Editing a minibinder against an HU family DNA-binding protein

The target, an HU family DNA-binding protein from Salinarimonas soli: MVADIAQETGYAQVQVRTTLDALARRIVANVARGEDVQIRGLGRFDLKSMEGRPGRNPRTGEAVDIPARKTLRFKVSKPISDELNRKG

The starting binder, 93 residues long: SEELNLEIQVLFNFALFLLEILDAKEKKGKGGDKKEANMTKSLVVAMATVAGDKAAENGDKKIVKMATKIRKKAFKDKKEAIKLLKKALKKLQ

Computed backbone of the complex, before any changes:
């Protein structure tokens, strides 16, 4: 009884962590390929492209270019976002 | 690595989303399902644990510390855990 409960608990915790680890890796792999990951009822992961733009060197005032880059974006689904923001 | 950083962000976004949903339910008086609330917090602990392990692998000691704090606060102080998750995500980006 006690050994069975401890073993069952250990397996359940390991399975959850292994699944979360695999899920995170899978999501990152997909967005890195340019594929959005949509999770129904939750939201969407993608890479946000930050366009290059002109900027200024604050020491000299000389124009410089700010390079394009990508960051991870998670956008909660609109029905859930509206629900969360509707209440204070 | 950049991949580990992104994976940590995925896990922290999931944890933040779950806790924000739970917080919204409690404000509406719909938080009477204690089993669901405890399951949510346990899942947040698991997500923060995996994220902390990835941060350790990535050598990001500050994120490791934040992940540990998030794990400890998930049951004791949900609103503080939410604040920590938001702060950790900003630091990772």
């Amino acid at each position: 009884m006690v050994a069975d409960i401890a073993q069952e608990t250990g397996y359940a915790q390991v399975q959850v962590r292994t699944t979360l680890d695999a899920l995170a890796r899978r999501i990152v792999a997909n967005v890195a390929r340019g594929e959005d990951v949509q999770i129904r009822g939750l939201g969407r992961f993608d890479l946000k492209s930050m366009e290059g733009r002109p900027g200024r060197n604050p020491r000299t005032g000389e124009a410089v270019d700010i390079p394009a880059r990508k960051t991870l974006r998670f956008k909660v689904s609109k029905p859930i976002s509206d629900e969360l923001n509707r209440k204070g | 690595s950049e991949e580990l950083n992104l994976e940590i962000q995925v896990l922290f976004n999931f944890a933040l989303f779950l806790l924000e949903i739970l917080d919204a339910k409690e404000k509406k008086g719909k938080g009477g399902d204690k089993k669901e609330a405890n399951m949510t917090k346990s899942l947040v602990v698991a997500m923060a644990t995996v994220a902390g392990d990835k941060a350790a692998e990535n050598g990001d000691k500050k994120i490791v510390k934040m992940a540990t704090k998030i794990r400890k606060k998930a049951f004791k102080d949900k609103k503080e855990a939410i604040k920590l998750l938001k702060k950790a995500l900003k630091k990772l980006q």

The site spans target helices, which supply Leu20, Asp21, Ala24, Val28 and Ile80, and strands, which supply Leu42, Phe45, Leu72 and Phe74. The binder meets this largely hydrophobic surface mainly with its first two helices. All structures and changes in binding here are computed, not measured.

1. Problem: Would N13L+A24G help or hurt the interaction? Solution: Hurt, by prediction. In the binder's first helix, Asn13 rests against target Phe45 and Phe74, while Ala24 grazes target Leu84. The mutant has no reliable pose to inspect, though glycine may loosen the helix.

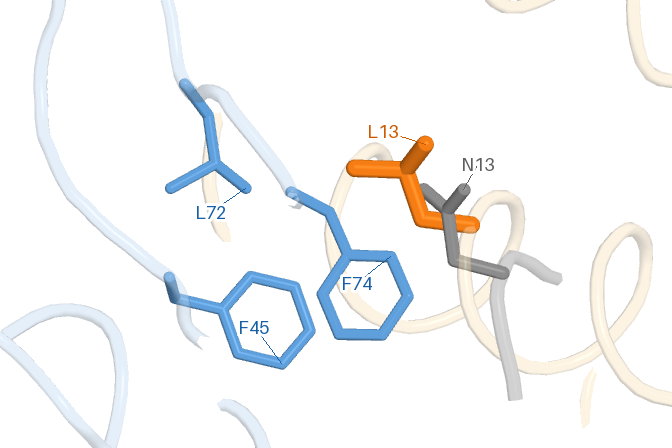
N13L beside target Phe45, Leu72 and Phe74, with the old side chain gray, the new one orange and target residues blue. These views use one predicted model apiece and draw its polar contacts as dashes; only those that persist from model to model count as bonds in the text.

2. Problem: Is L11F+I21Q better, worse or the same as the current lead? Solution: Predicted to be far worse. Binder Leu11 sits on target Leu20 and Ala24, and binder Ile21 on target Leu84. The mutant cannot be placed confidently; a crowding ring or a polar group replacing a hydrophobic one could be responsible.

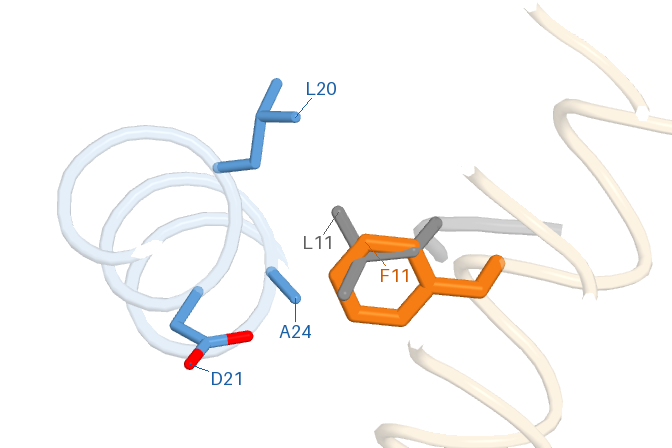
L11F near target Leu20, Asp21 and Ala24.

3. Problem: Is V10A+M47L a gain or a loss? Solution: Seemingly a loss, as modelled. Binder Val10 touches target Ala24, Ile27, Phe45 and Leu72, while Met47, on the binder's second helix, covers target Leu20. With the new pose uncertain, neither edit can be singled out.

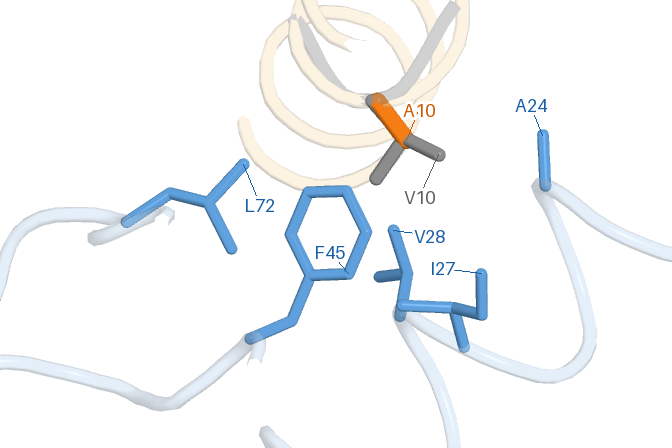
V10A, laid onto the earlier pose, near target Ala24, Ile27, Phe45 and Leu72.

4. Problem: Would ordering N13F+T49N give me a better binder? Solution: No, a predicted equivalent. Binder Phe13 adds target Leu72 to its neighbours, and binder Asn49 leans more fully on target Arg17. Packing against target Ile80 and Leu84 disappears elsewhere, perhaps cancelling the benefit.

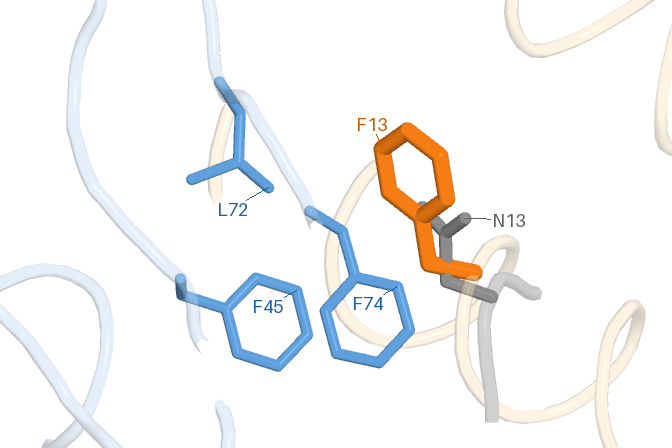
N13F near target Phe45, Leu72 and Phe74.

5. Problem: Would E7Q help or hurt? Solution: Neither, really, in the prediction. Glutamine removes the binder's negative charge near target Asp21 and still touches target Ala24, Arg25 and Val28. Binder Ile21 loses target Leu84, and easing the repulsion is apparently not enough alone.

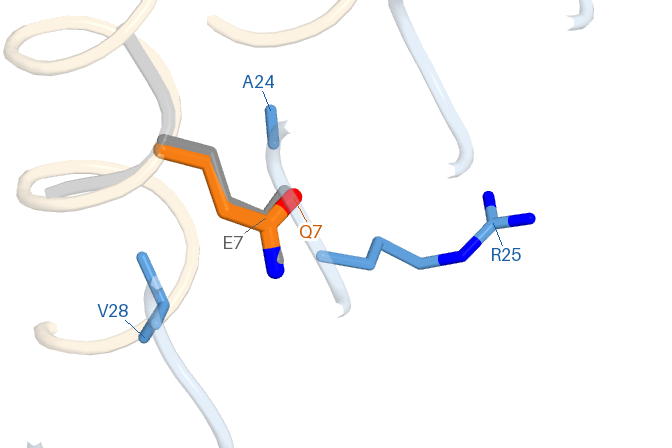
E7Q near target Ala24, Arg25 and Val28.

6. Problem: Is L6M+E7Q better, worse or the same? Solution: Predicted to be better, so it becomes the current lead. Binder Met6 touches target Val28 and Leu72 just as leucine does, and Gln7 again removes the like charge. Since E7Q alone is neutral, flexible methionine probably fits better, possibly with help from Gln7.

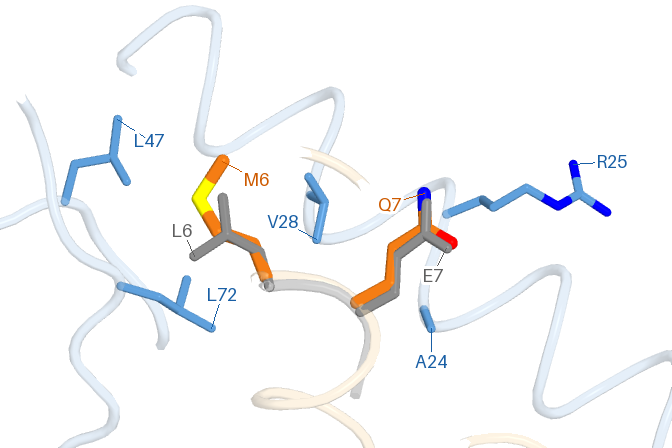
L6M+E7Q near target Ala24, Arg25, Val28, Leu47 and Leu72.

7. Problem: Is F14L+M47Q a gain or a loss? Solution: Seemingly a loss, by computation. Binder Phe14 reaches target Leu23, Ile27, Ile39, Leu42 and Phe45, whereas leucine reaches only Phe45. Binder Gln47 stays on target Leu20, but brings a polar group there. Both plausibly weaken hydrophobic packing.

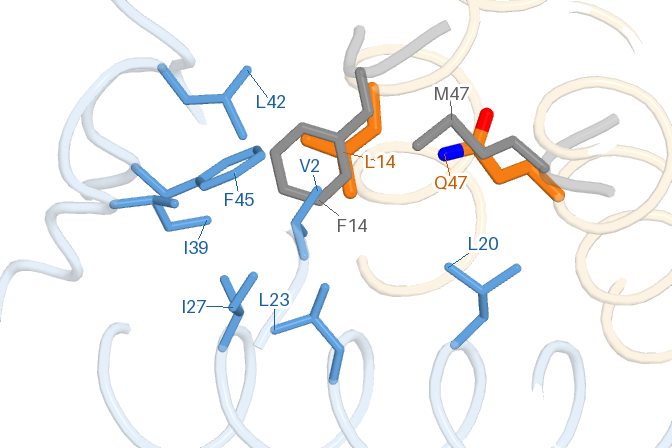
F14L+M47Q near target Leu20, Leu23, Ile27, Ile39, Leu42 and Phe45.

8. Problem: Would ordering E20Y+A24R give me a better binder? Solution: No, an equivalent one is expected. Both binder positions only brush target Leu84 beforehand. Tyr20 does no more, and although Arg24 settles against it, extra bulk at this edge appears to add little.

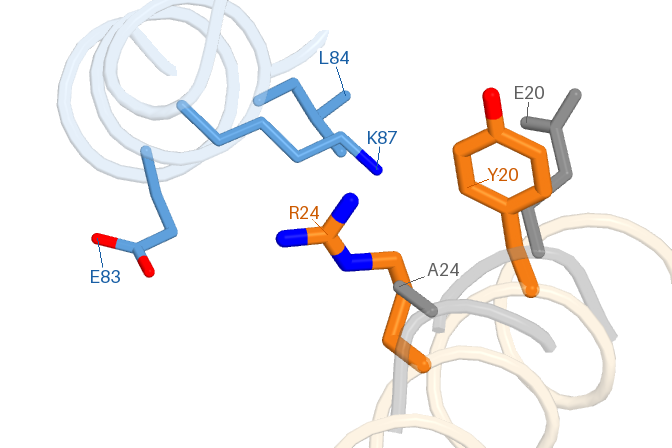
E20Y+A24R near target Glu83, Leu84 and Lys87.

9. Problem: Would V10A+F17T help or hurt? Solution: Help, the prediction says, and both edits carry forward. Binder Ala10 keeps only target Phe45, while Thr17 keeps target Leu42 and Ile80 but loses Val76. Binder Gln9 and Gln93 gain hydrogen bonds to target Thr71 and Arg69, respectively. Smaller side chains may let the helix reseat, though V10A's poor showing with M47L suggests that context matters.

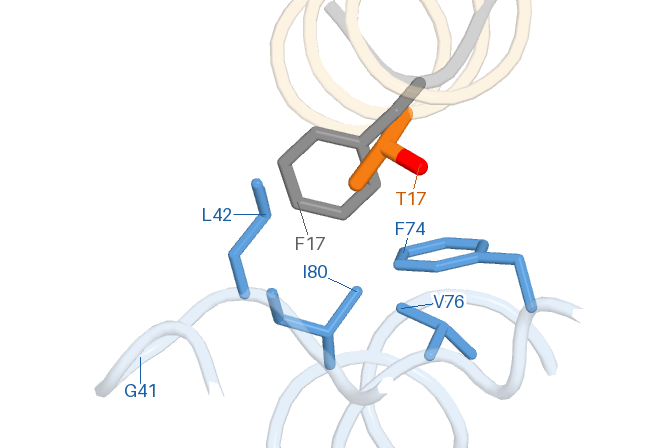
F17T near target Leu42, Phe74, Val76 and Ile80.

10. Problem: Is K54N better, worse or the same? Solution: Far worse, as predicted. Lys54, on the binder's second helix, forms a salt bridge with target Asp21 despite the positive target Arg25 nearby. Short, neutral asparagine cannot supply that pairing, which may be why no dependable pose emerges.

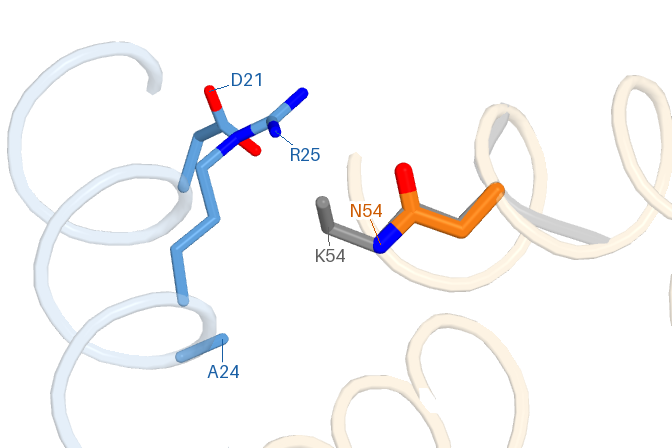
K54N, laid onto the earlier pose, near target Asp21, Ala24 and Arg25.

11. Problem: Is Q9L+K54N a gain or a loss? Solution: Seemingly a large loss, as modelled. Leucine cannot make binder Gln9's hydrogen bond to target Thr71, and the charge that pairs with target Asp21 is gone again. The pose is uncertain, and K54N alone could account for the drop.

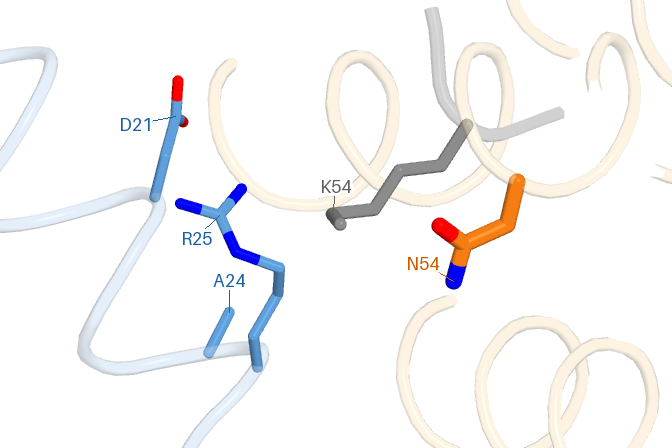
K54N near target Asp21, Ala24 and Arg25.

12. Problem: Would ordering K28Q give me a better binder? Solution: No, a computed equivalent. This binder loop residue trades its salt bridge with target Glu83 for hydrogen bonds to target Arg86, and sheds its like charge beside that arginine. Binder Lys30 now sits near Arg86 instead, so the exchange looks even.

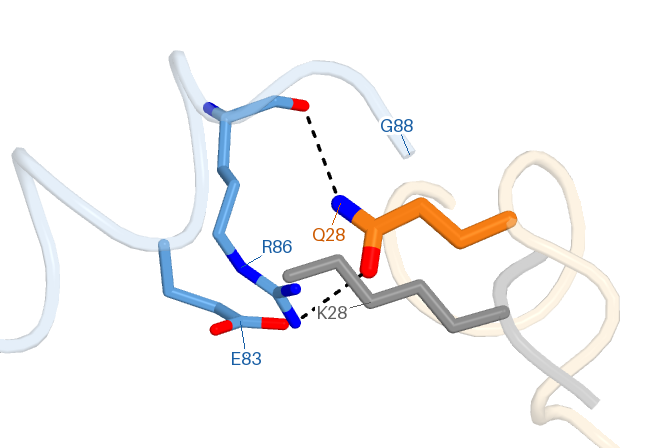
K28Q near target Glu83, Arg86 and Gly88.

13. Problem: Would N13Y help or hurt? Solution: Help, by prediction, making this mutant the current lead. Binder Tyr13 touches target Phe45 and Phe74, as asparagine does, but its ring may cover them better. Phenylalanine gives no gain in mutant 4, so the hydroxyl or the different accompanying edits may matter.

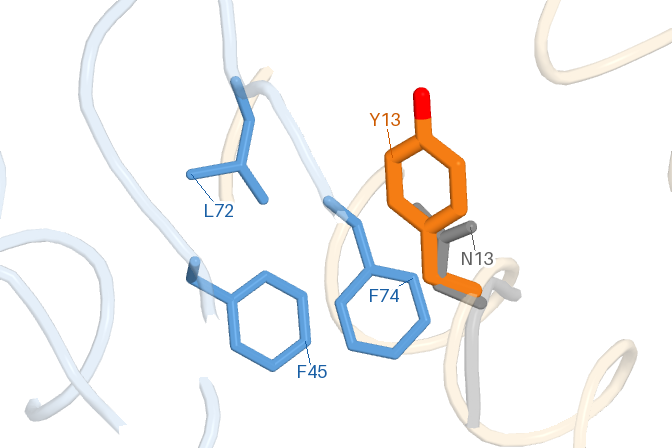
N13Y near target Phe45, Leu72 and Phe74.

14. Problem: Is L11I+K54R better, worse or the same? Solution: Predicted to be far worse. Binder Ile11 keeps target Ala24 but loses Leu20, while binder Arg54 preserves the salt bridge to target Asp21. Isoleucine's different branching may spoil the fit, though arginine's bulk cannot be ruled out.

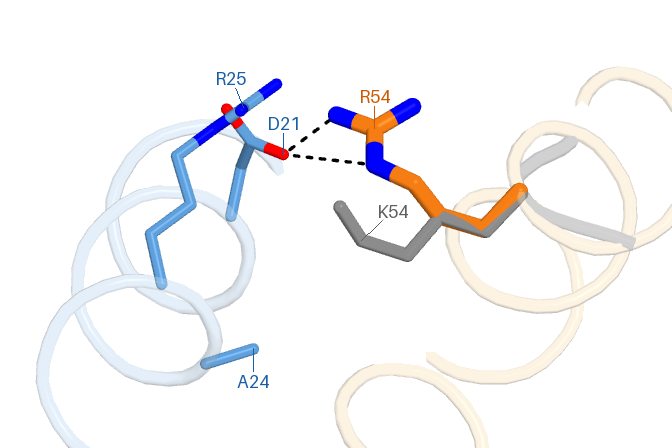
K54R near target Asp21, Ala24 and Arg25.

15. Problem: Is Q9N+A46V a gain or a loss? Solution: Seemingly a large loss, by computation. The shorter binder Asn9 drops the hydrogen bond to target Thr71. Binder Val46 presses on target Val16, Arg17 and Leu20, which alanine only skims, and binder Thr49 loses target Arg17. Valine may be propping the second helix away.

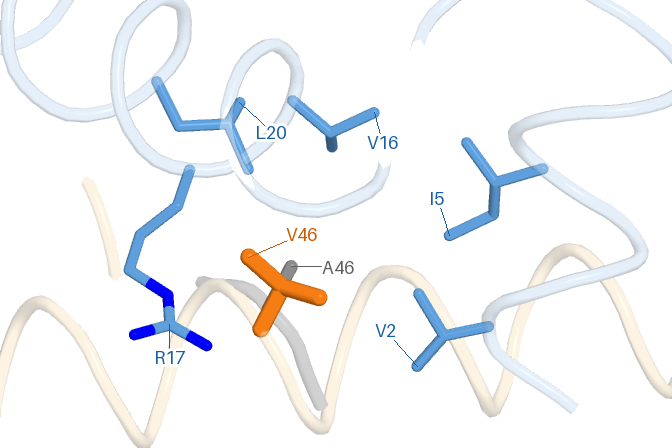
A46V near target Val16, Arg17 and Leu20.

16. Problem: Would ordering Y13S+Q93S give me a better binder? Solution: No, a much worse one is expected. Binder Ser13 still touches target Phe45 and Phe74, but offers little surface. At the binder's tail, Ser93 loses the backbone hydrogen bond to target Arg69. Either could contribute.

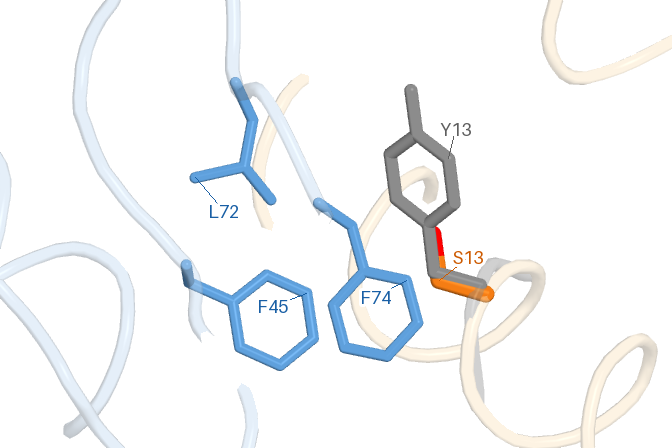
Y13S near target Phe45, Leu72 and Phe74.

17. Problem: Would T17K+V50A help or hurt? Solution: Hurt badly, in the prediction. Binder Thr17 lies against target Leu42 and Ile80, an awkward place for a charge, and alanine would shrink binder Val50's footprint on target Arg17 and Asp21. Without a trustworthy pose, both explanations are guesses.

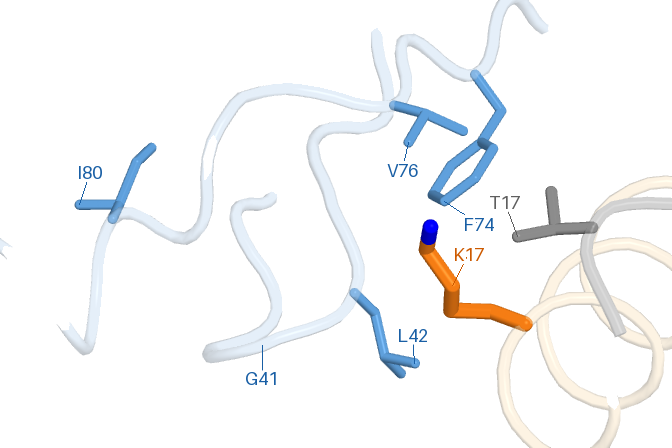
T17K near target Leu42, Phe74, Val76 and Ile80.

18. Problem: Is Q9R+K28W better, worse or the same? Solution: Far worse, as computed. Binder Arg9 hydrogen-bonds to target Thr71 and the Leu72 backbone, but binder Glu2 and Met6 lose their contacts with target Lys70 and Thr71. Binder Trp28 swaps the salt bridge with target Glu83 for packing on Arg86. K28Q tolerates losing that bridge, so added bulk at either position may be the trouble.

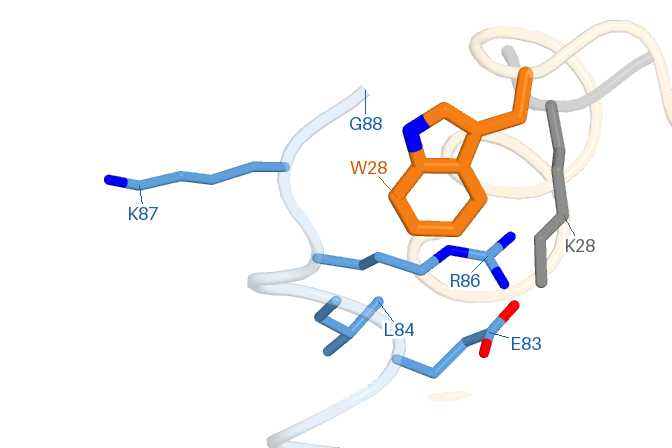
K28W near target Glu83, Leu84 and Arg86.

19. Problem: Is Y13M+G29T a gain or a loss? Solution: Seemingly a loss, as modelled. Binder Met13 keeps target Phe45 and Phe74 and adds Leu72, yet binder Glu2 loses its hydrogen bond to target Lys70. Binder position 29 makes no lasting target contact either way. The missing ring or a stiffer loop could explain the result.

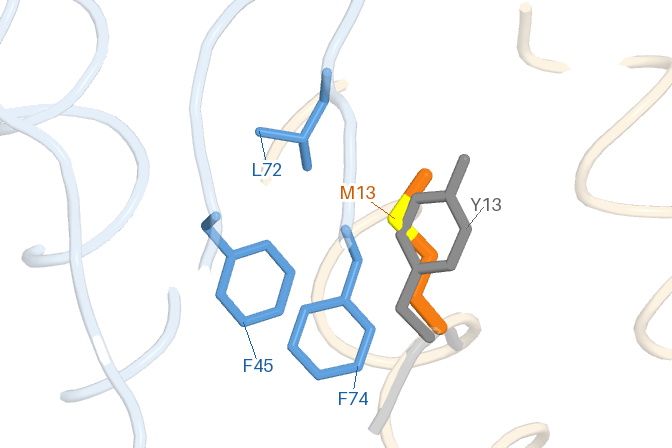
Y13M near target Phe45, Leu72 and Phe74.

The best design is mutant 13, which carries L6M+E7Q+V10A+N13Y+F17T. It has a confidently modelled interface and is predicted to bind far better than the start.

Its sequence: SEELNMQIQALFYFALTLLEILDAKEKKGKGGDKKEANMTKSLVVAMATVAGDKAAENGDKKIVKMATKIRKKAFKDKKEAIKLLKKALKKLQ

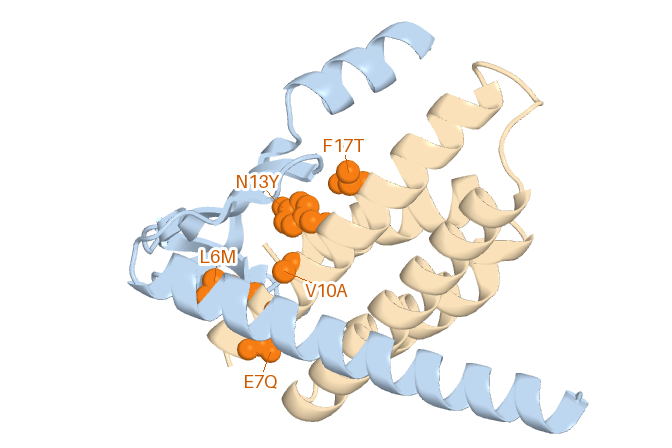
The final complex, with the target pale blue, the binder pale orange and the side chains that differ from the start as orange spheres.

So what does this target want? The predictions favor a first helix with methionine at binder position 6 against target Val28 and Leu72, leucine at 11 against target Leu20, tyrosine at 13 over target Phe45 and Phe74, and phenylalanine at 14 against target Leu23 and Leu42. Small residues at binder positions 10 and 17 are favored as a pair, and neutral glutamine at 7 accompanies Met6.

Among polar contacts, the predictions favor binder Lys54 paired with target Asp21 and, less certainly, binder Gln9 bonded to target Thr71. Binder positions 20, 24 and 28 tolerate some change. The clearest thing to avoid is replacing Lys54 with a short, neutral residue. On the weaker evidence of paired edits, the predictions also discourage shrinking binder positions 13 or 14, putting a charge at 17, or adding bulk at 11 or 46.